Side-chain preferences of a minibinder against a BrnT family toxin

The starting design is an 87-residue minibinder that lays a short strand and its first helix against a BrnT family toxin from Chromatiaceae. Every structure and every outcome described here comes from computational prediction, not from measurement.

Target sequence: MDFEWDETKRQANWRKHGVDFADAVEVFYDDLSCSMPDPDHHAEQRFLITGTDAFGRVLLVVYAQPDHQTIRLISARPATPAERRHYEQG

Starting binder sequence: PISLNVDLSKLSGEDAAAVLHAAQAFFRESRAAVRDGKASEESLKELKAGLMEAAANDEEQNFSPETLKVIDEALQQILEHFIRKLQ

Backbone model:
């Protein structure tokens, strides 16, 4: 599995959300991750995945899959306290 | 990991995130119960029902019927996934 991203978007995501794309890739190796299609109207189909990174954070990641071996990260953020409190037991 | 096929198009971004996090919580608890040999079809159905009741009664989020339906569909796919593993 190959990961790619736009470096400008990586830096913007870090400043906005405090999540480095290089750390967010760990979500894709979380056996407990869940993914769903993102319904937004994009030229390329996007997906949402939630899972835990190596720092124990639950992340929401938006990604595209241009081919079966490549994942392109578009954005990554921590789950909000509200998102975690109602459904996360742990 | 699990990939779910649900329609998030009628939901806000916050509600779509809530669906995904509810799904992840149910997946985590169901996988643990199955791995520990403590799961049955009935116990997984009860877990799903409890999570749905919690979502329906969440006055802070106040989920619409549309969002609750999408949550139910996501949890149903996870339930069916683990029922097959118990077979």
């Amino acid at each position: 599995m190959d990961f790619e991203w736009d470096e400008t978007k990586r830096q913007a995501n870090w400043r906005k959300h405090g999540v480095d794309f290089a750390d967010a890739v760990e979500v894709f190796y979380d056996d407990l991750s869940c993914s769903m299609p993102d319904p937004d109207h994009h030229a390329e189909q996007r997906f949402l995945i939630t899972g835990t990174d190596a720092f124990g954070r639950v992340l929401l990641v938006v990604y595209a899959q241009p081919d079966h071996q490549t994942i392109r990260l578009i954005s990554a953020r921590p789950a909000t306290p509200a998102e975690r409190r109602h459904y996360e037991q742990g | 990991p699990i990939s779910l096929n649900v329609d998030l198009s009628k939901l806000s971004g916050e509600d779509a995130a809530a669906v995904l996090h509810a799904a992840q919580a149910f997946f985590r608890e169901s996988r643990a119960a199955v791995r520990d040999g403590k799961a049955s079809e009935e116990s997984l159905k009860e877990l799903k029902a409890g999570l749905m009741e919690a979502a329906a009664n969440d006055e802070e989020q106040n989920f619409s019927p549309e969002t609750l339906k999408v949550i139910d569909e996501a949890l149903q796919q996870i339930l069916e996934h683990f029922i097959r593993k118990l077979q």

The binder's Ile2 and Leu4 pair through backbone hydrogen bonds with the target segment from Ser33 to Ser35. Its first helix covers the adjoining sheet, chiefly through Leu20 and His21, and extends to the target's Asp31 and Leu32. One flank of this helix, together with the binder loop carrying Asp58, meets the target helix that bears Glu83, His86 and Tyr87. Each candidate is made from, and compared with, the working design, meaning the best design so far.

Variant Asp58→Gly is predicted to behave as a compromised binder. Asp58 hydrogen-bonds to the target's His86 and rests against it. Glycine has no side chain for either role and may also loosen the loop, although the candidate yields no reliable pose in which to check this.

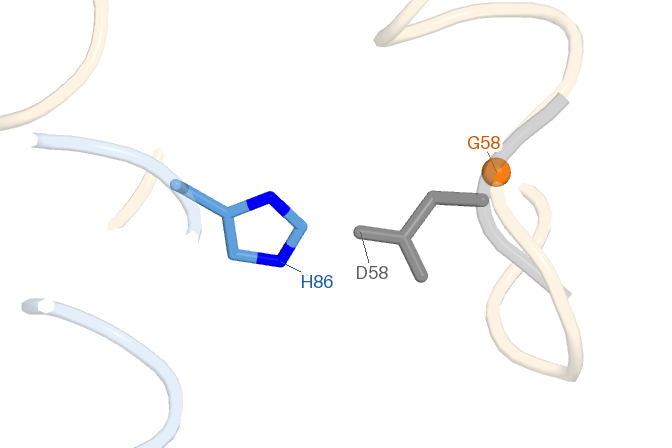
Asp58→Gly beside target His86, with the old side chain in gray, the new residue in orange and the target in blue. These views use one predicted model apiece and draw its polar contacts as dashes; a bond that most other predictions lack is treated as absent in the text.

The Asp58→Thr variant's predicted affinity for the target decreases sharply. Its placement is also uncertain. Threonine can form hydrogen bonds, but it is uncharged and branches close to the backbone, so it probably cannot meet the target's His86 as aspartate does.

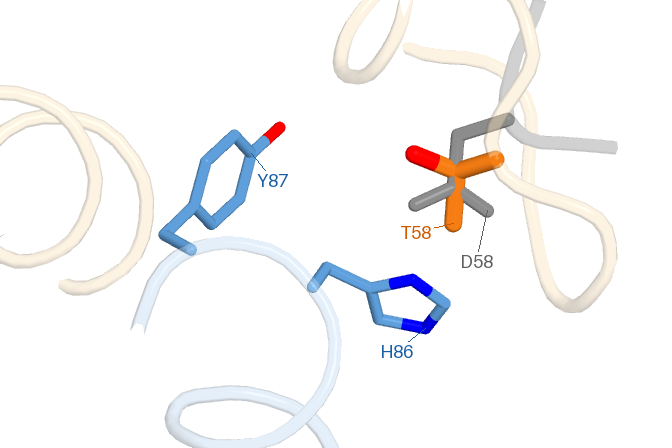
Asp58→Thr, laid onto the working design's pose, with target His86 and Tyr87.

Under Leu20→Ile and Ala74→Trp, predicted binding is severely impaired. Leu20 sits among the target's Cys34, Ser35, Met36, Leu48, Ile49 and Thr50, whereas Ala74, in the binder's third helix, only grazes Met36. No dependable complex emerges, and either the reshaped central side chain or the bulky tryptophan could be responsible.

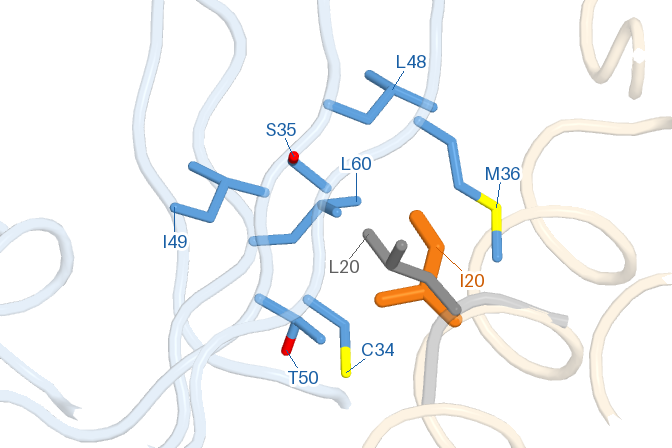
Leu20→Ile from the paired replacement, overlaid on the working design's pose, with target Cys34 to Met36 and Leu48 to Thr50.

The binder bearing Leu20→Ile alone is predicted to underperform the working design by a wide margin. This replacement is thus enough to unsettle the pose without the tryptophan. Isoleucine matches leucine in size and hydrophobicity but branches earlier, which suggests that this patch of the target's sheet selects for shape.

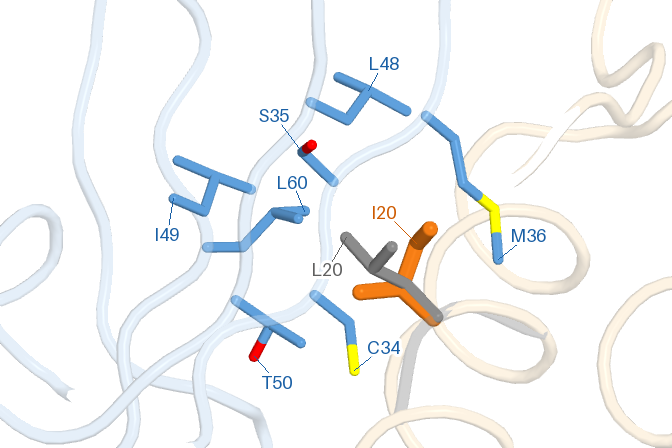
Leu20→Ile alone, overlaid on the working design's pose, with target Cys34 to Met36, Leu48 to Thr50 and Leu60.

The variant combining Leu4→Trp and Ala22→Phe is expected to be a badly compromised binder. Leu4 pairs with the target's Ser35 and leans on Met36, while Ala22 touches the target's Tyr87. Large rings may crowd both sites, but the modelled arrangement is unreliable and their effects cannot be separated.

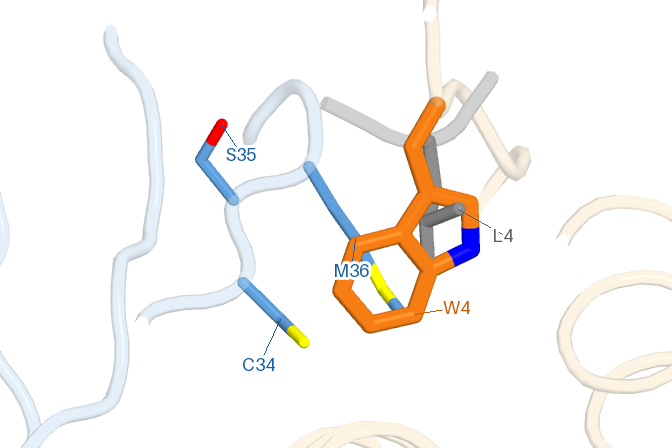
Leu4→Trp, laid onto the working design's pose, with target Cys34, Ser35 and Met36.

The Phe63→Val variant's computed affinity falls steeply. This loop residue only brushes the target's Tyr87, so its contacts do not explain the result or the lack of a settled pose. The ring may instead support the binder's own loop structure.

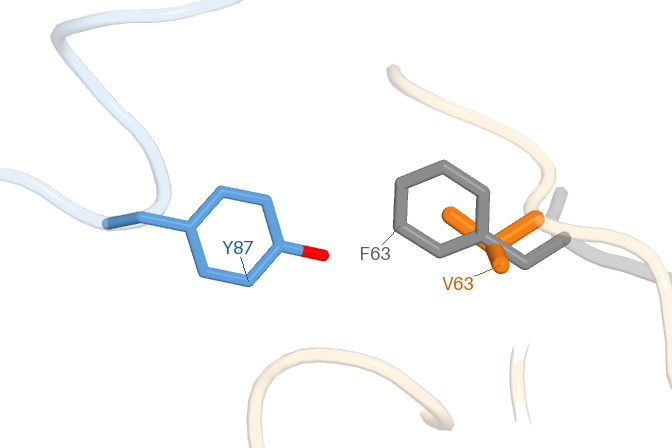
Phe63→Val, superimposed on the working design's pose, near target Tyr87.

Under His21→Arg and Ala25→Gly, modelled binding is greatly impaired. His21 hydrogen-bonds to the target's Thr50 and lies against Ala79 and Glu83, and Ala25 meets the target's Tyr87. The candidate cannot be placed with confidence. Arginine may be too long for the histidine's site, and glycine both removes a methyl group and tends to destabilize helices.

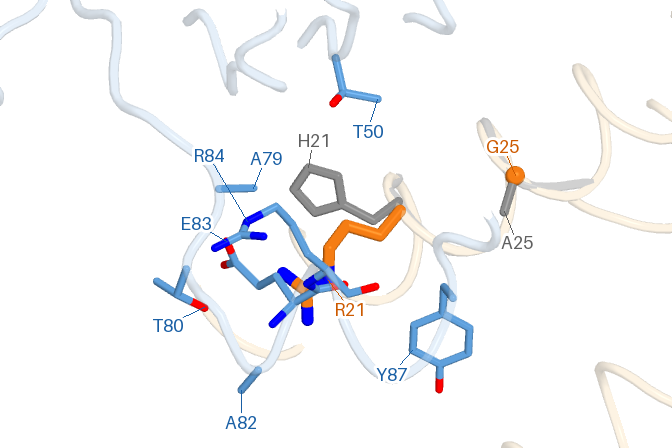
His21→Arg and Ala25→Gly, laid onto the working design's pose, with target residues including Thr50, Ala79, Glu83 and Tyr87.

The binder bearing Ile2→Tyr is predicted to fall far short of the working design. Ile2 forms backbone hydrogen bonds with the target's Ser33 and Ser35, and its side chain covers Cys34. With tyrosine there is no trustworthy pose, perhaps because the larger ring cannot fit while the strands stay paired.

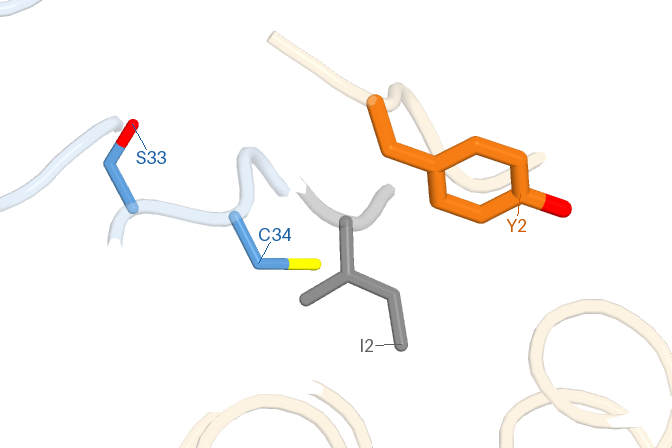
Ile2→Tyr beside target Ser33 and Cys34.

The variant with Val6→Ile and Arg28→His is computed to be a much poorer binder. Val6 lies against the target's Met36, and Arg28 against its Leu32. Extra bulk in the loop or lost reach from the helix could each matter, and the uncertain pose does not distinguish them. The starting design remains the working design.

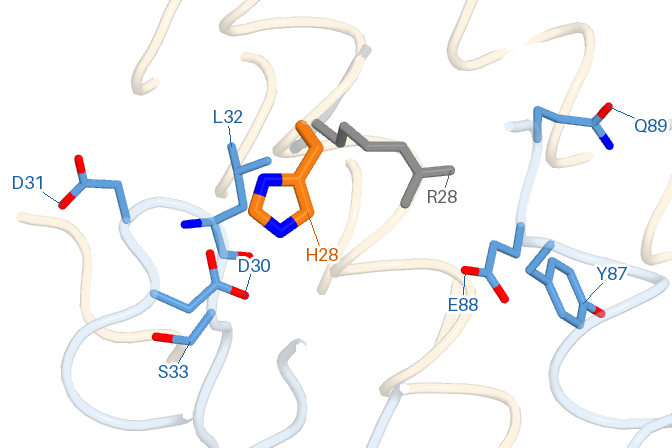
Arg28→His, overlaid on the working design's pose, with target Asp30 to Ser33 and Tyr87 to Gln89.

With Leu8→Val and Gln24→Ala, predicted affinity for the target increases greatly. In the loop after the binder's strand, Val8 keeps the target's Met36 and Pro39 and adds Pro37. In the helix, Ala24 keeps the target's Cys34 and exchanges Thr50 for Tyr87. Elsewhere, binder Ala16 gains target Pro39 and binder Arg28 gains Tyr87, while binder Leu4 and Ala22 lose Met36 and Tyr87 respectively. Smaller side chains plausibly let the surfaces settle together, though neither replacement can be credited alone. Both are carried forward.

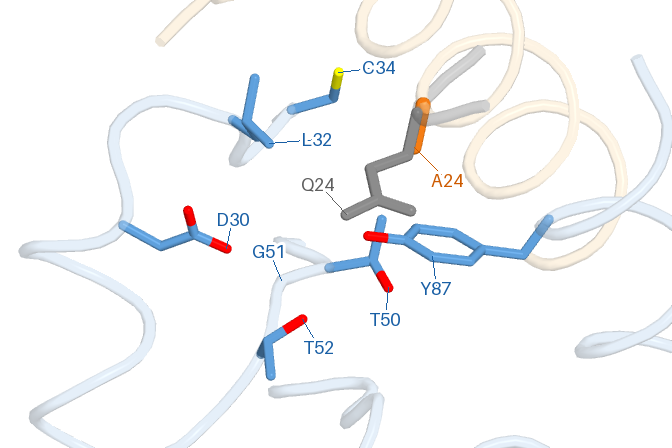
Gln24→Ala with target residues including Leu32, Cys34, Thr50 and Tyr87.

Under Leu51→Phe, predicted binding is essentially preserved. Leu51, in the second helix, scarcely reaches the target's Gln89 and Gly90, and phenylalanine rests on Gly90. Contact with the very end of the target chain probably adds little, and the replacement is not kept.

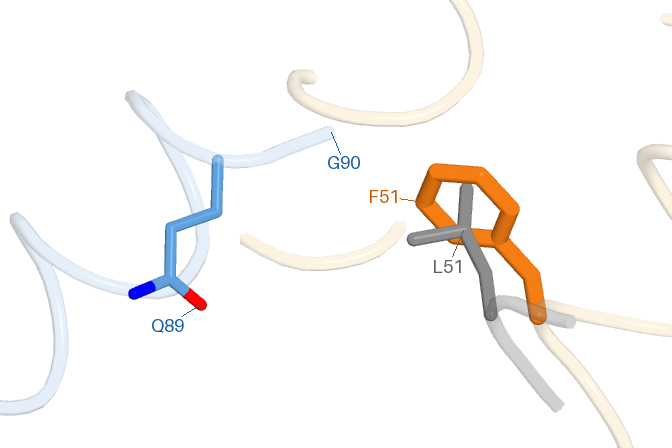
Leu51→Phe near target Gln89 and Gly90.

The binder bearing Ala18→Leu is predicted to outperform the working design. Alanine, on the first helix, only skims the target's His86, whereas leucine lies across Ala82, Glu83 and His86. The longer nonpolar side chain appears to fill space against the target helix, where even polar residues offer carbon surface. Leu18 joins the working design.

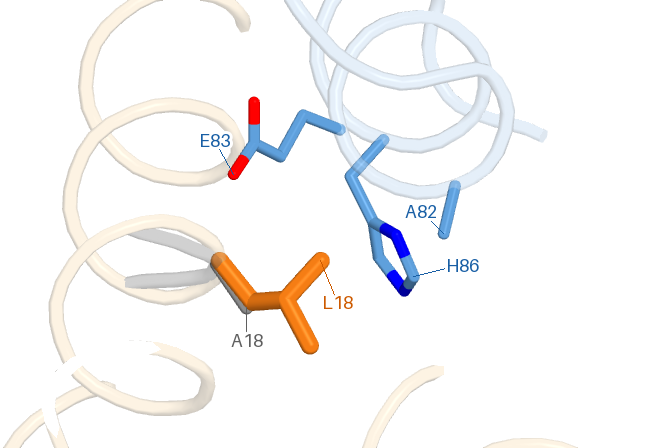
Ala18→Leu with target Ala82, Glu83 and His86.

Variant Ala16→Val is expected to behave as a weaker binder. Valine keeps this helix position's contact with the target's Pro39 and adds Leu48, while the target's Met36 loses binder Val8 and regains Leu4. The added bulk may displace the neighbouring loop, and valine also suits a helix less well than alanine does.

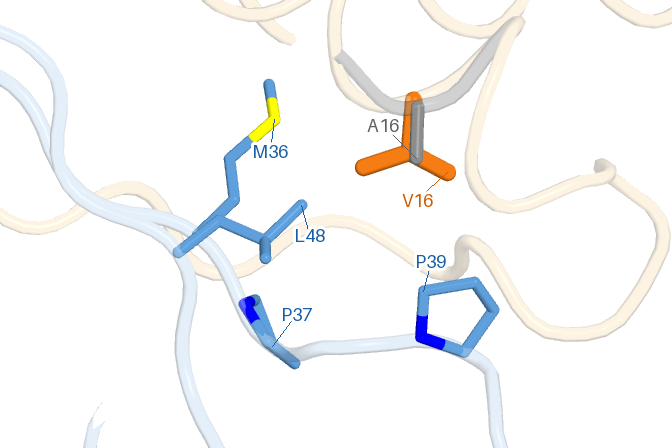
Ala16→Val with target Met36, Pro37, Pro39 and Leu48.

The Asp58→Glu variant's predicted affinity is roughly maintained. In the working design, Asp58 now forms a salt bridge with the target's Arg85 as well as the hydrogen bond to His86. Glutamate retains only the latter. Taken with glycine and threonine, both tried in the starting design, this suggests that a carboxylate able to reach His86 matters more than the salt bridge. Aspartate stays.

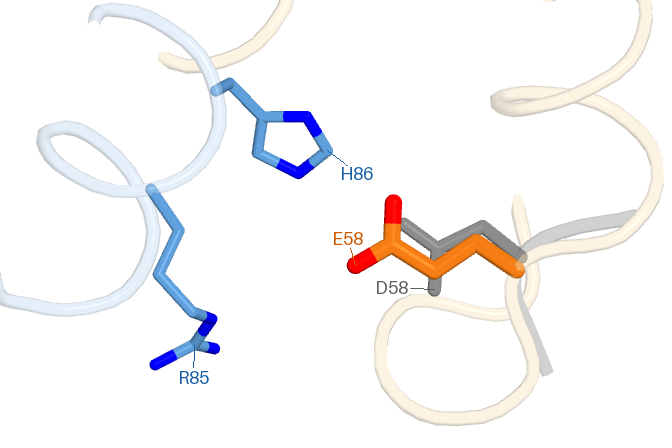
Asp58→Glu with target Arg85 and His86.

Under Leu4→His and Leu20→Asn, computed binding is heavily impaired. Polar side chains enter both the paired strand and the centre of the helix face, and no credible pose results. Burying an amide against the target's Met36 and Leu48 is likely to be costly, in keeping with the sensitivity of binder position 20, but the histidine may contribute too.

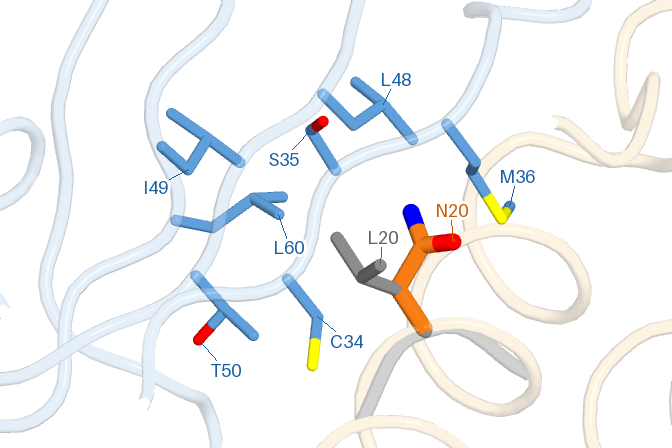
Leu20→Asn, laid onto the working design's pose, with target Cys34 to Met36, Leu48 to Thr50 and Leu60.

The binder bearing Val8→Ile and Arg28→Ser is predicted to perform far below the working design. Ile8 retains the target's Met36, Pro37 and Pro39 and adds Asp38. Ser28 still touches the target's Leu32 but gives up arginine's packing against Tyr87 and its hydrogen bond to that residue's backbone. This lost link is a plausible cause, although crowding by isoleucine cannot be excluded.

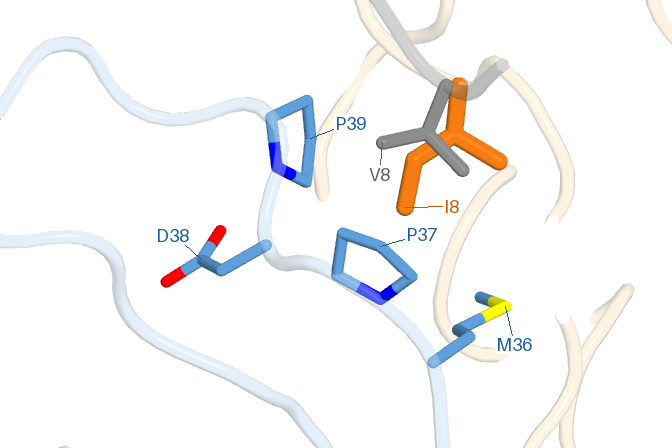
Val8→Ile with target Met36, Pro37, Asp38 and Pro39.

Variant Leu18→Arg is modelled as a compromised binder. Where leucine covers the target's Ala82, Glu83 and His86, arginine finds no stable partner, despite the nearby glutamate. The hydrogen bonds from binder Arg28 to the target's Tyr87 backbone and from binder Asp58 to His86 also disappear. Nonpolar packing here may therefore steady the contacts along the target helix.

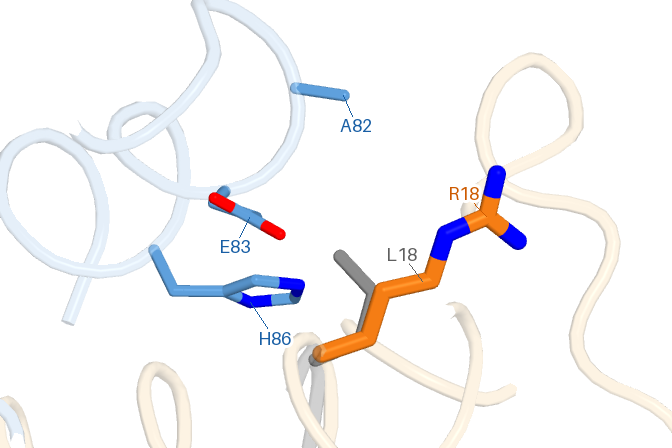
Leu18→Arg with target Ala82, Glu83 and His86.

The Phe27→Met variant's expected affinity decreases. Both side chains reach from the first helix to the target's Leu32 and Cys34, but the surroundings shift. Binder Pro1 and Ala17 gain target Ser33 and Leu60 respectively, while binder Ala24 and Gln61 lose Cys34 and His86. A flat, rigid ring may seat the helix better than a flexible chain does.

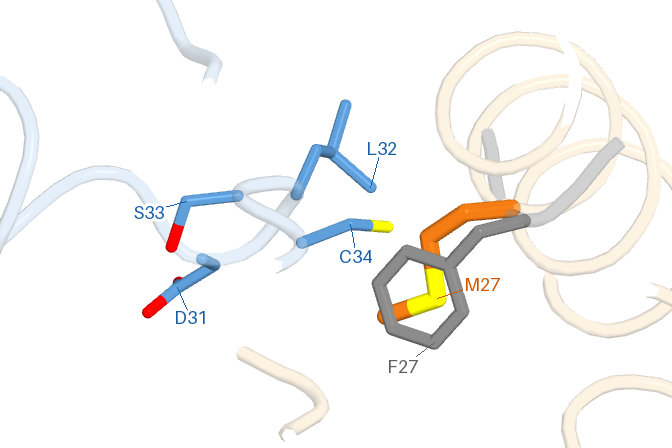
Phe27→Met with target Asp31, Leu32, Ser33 and Cys34.

Under Leu4→Tyr and Arg31→Leu, predicted binding is impaired. Tyr4 preserves the backbone pairing with the target's Ser35 and adds contact with Met36. Leu31 forfeits the salt bridge to the target's Asp31 and hardly reaches Leu32. Binder Val6, Arg28 and Gln61 also lose their packing on target Met36, Tyr87 and His86 respectively. The missing charge pair is a reasonable explanation, but neither replacement is tested alone.

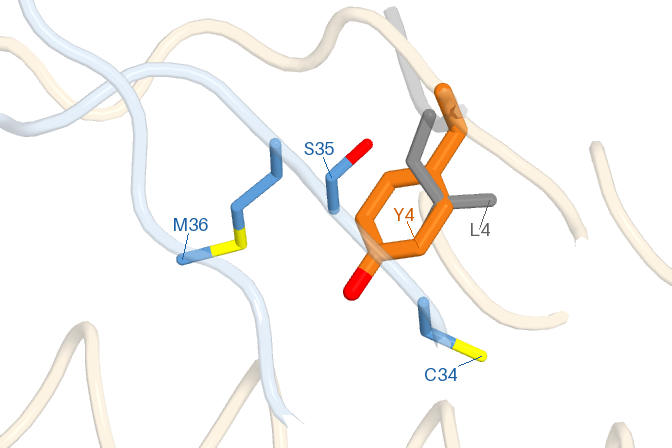
Leu4→Tyr with target Cys34, Ser35 and Met36.

The best design overall carries Leu8→Val, Ala18→Leu and Gln24→Ala. It is predicted to bind far better than the starting design, and its interface is modelled with confidence.

Final binder sequence: PISLNVDVSKLSGEDAALVLHAAAAFFRESRAAVRDGKASEESLKELKAGLMEAAANDEEQNFSPETLKVIDEALQQILEHFIRKLQ

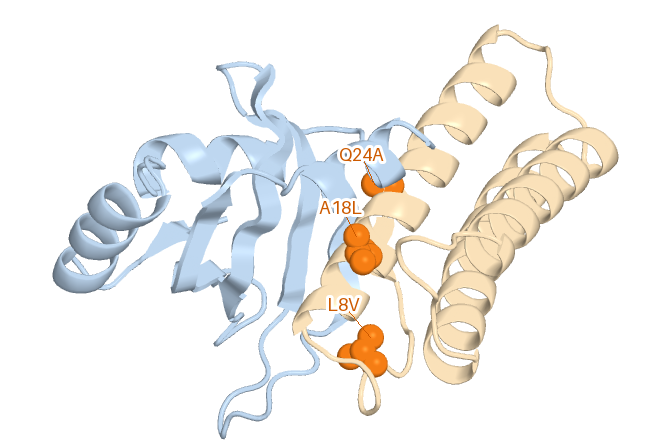
The final complex, with the target in pale blue, the binder in pale orange and the side chains that differ from the start as orange spheres.

Against this target, the predictions favor a binder that pairs a short strand with the target's Ser33 to Ser35 and sets a closely fitting helix on the adjoining sheet. On the binder, they favor leucine at position 20, isoleucine at position 2 and phenylalanine at position 27, with compact residues nearby: valine at 8 together with alanine at 24, and alanine at 16. Facing the target helix, they favor a nonpolar leucine at binder position 18, a carboxylate at 58 for the target's His86, and phenylalanine at 63. The binder's His21, Arg28 and Arg31 supply polar links to the target's Thr50, Tyr87 backbone and Asp31, and appear worth keeping, although each is replaced only alongside another residue.

The predictions disfavor early branching at binder positions 16 and 20, arginine at 18, tyrosine at 2, and small neutral residues at 58. Paired replacements also caution against a polar residue at 20 and against ring-bearing side chains at 4 and 22. Added contact alone does not ensure better predicted binding: a larger side chain helps at position 18, where it seems to fill open space, but brings no gain at 51 and a loss at 16.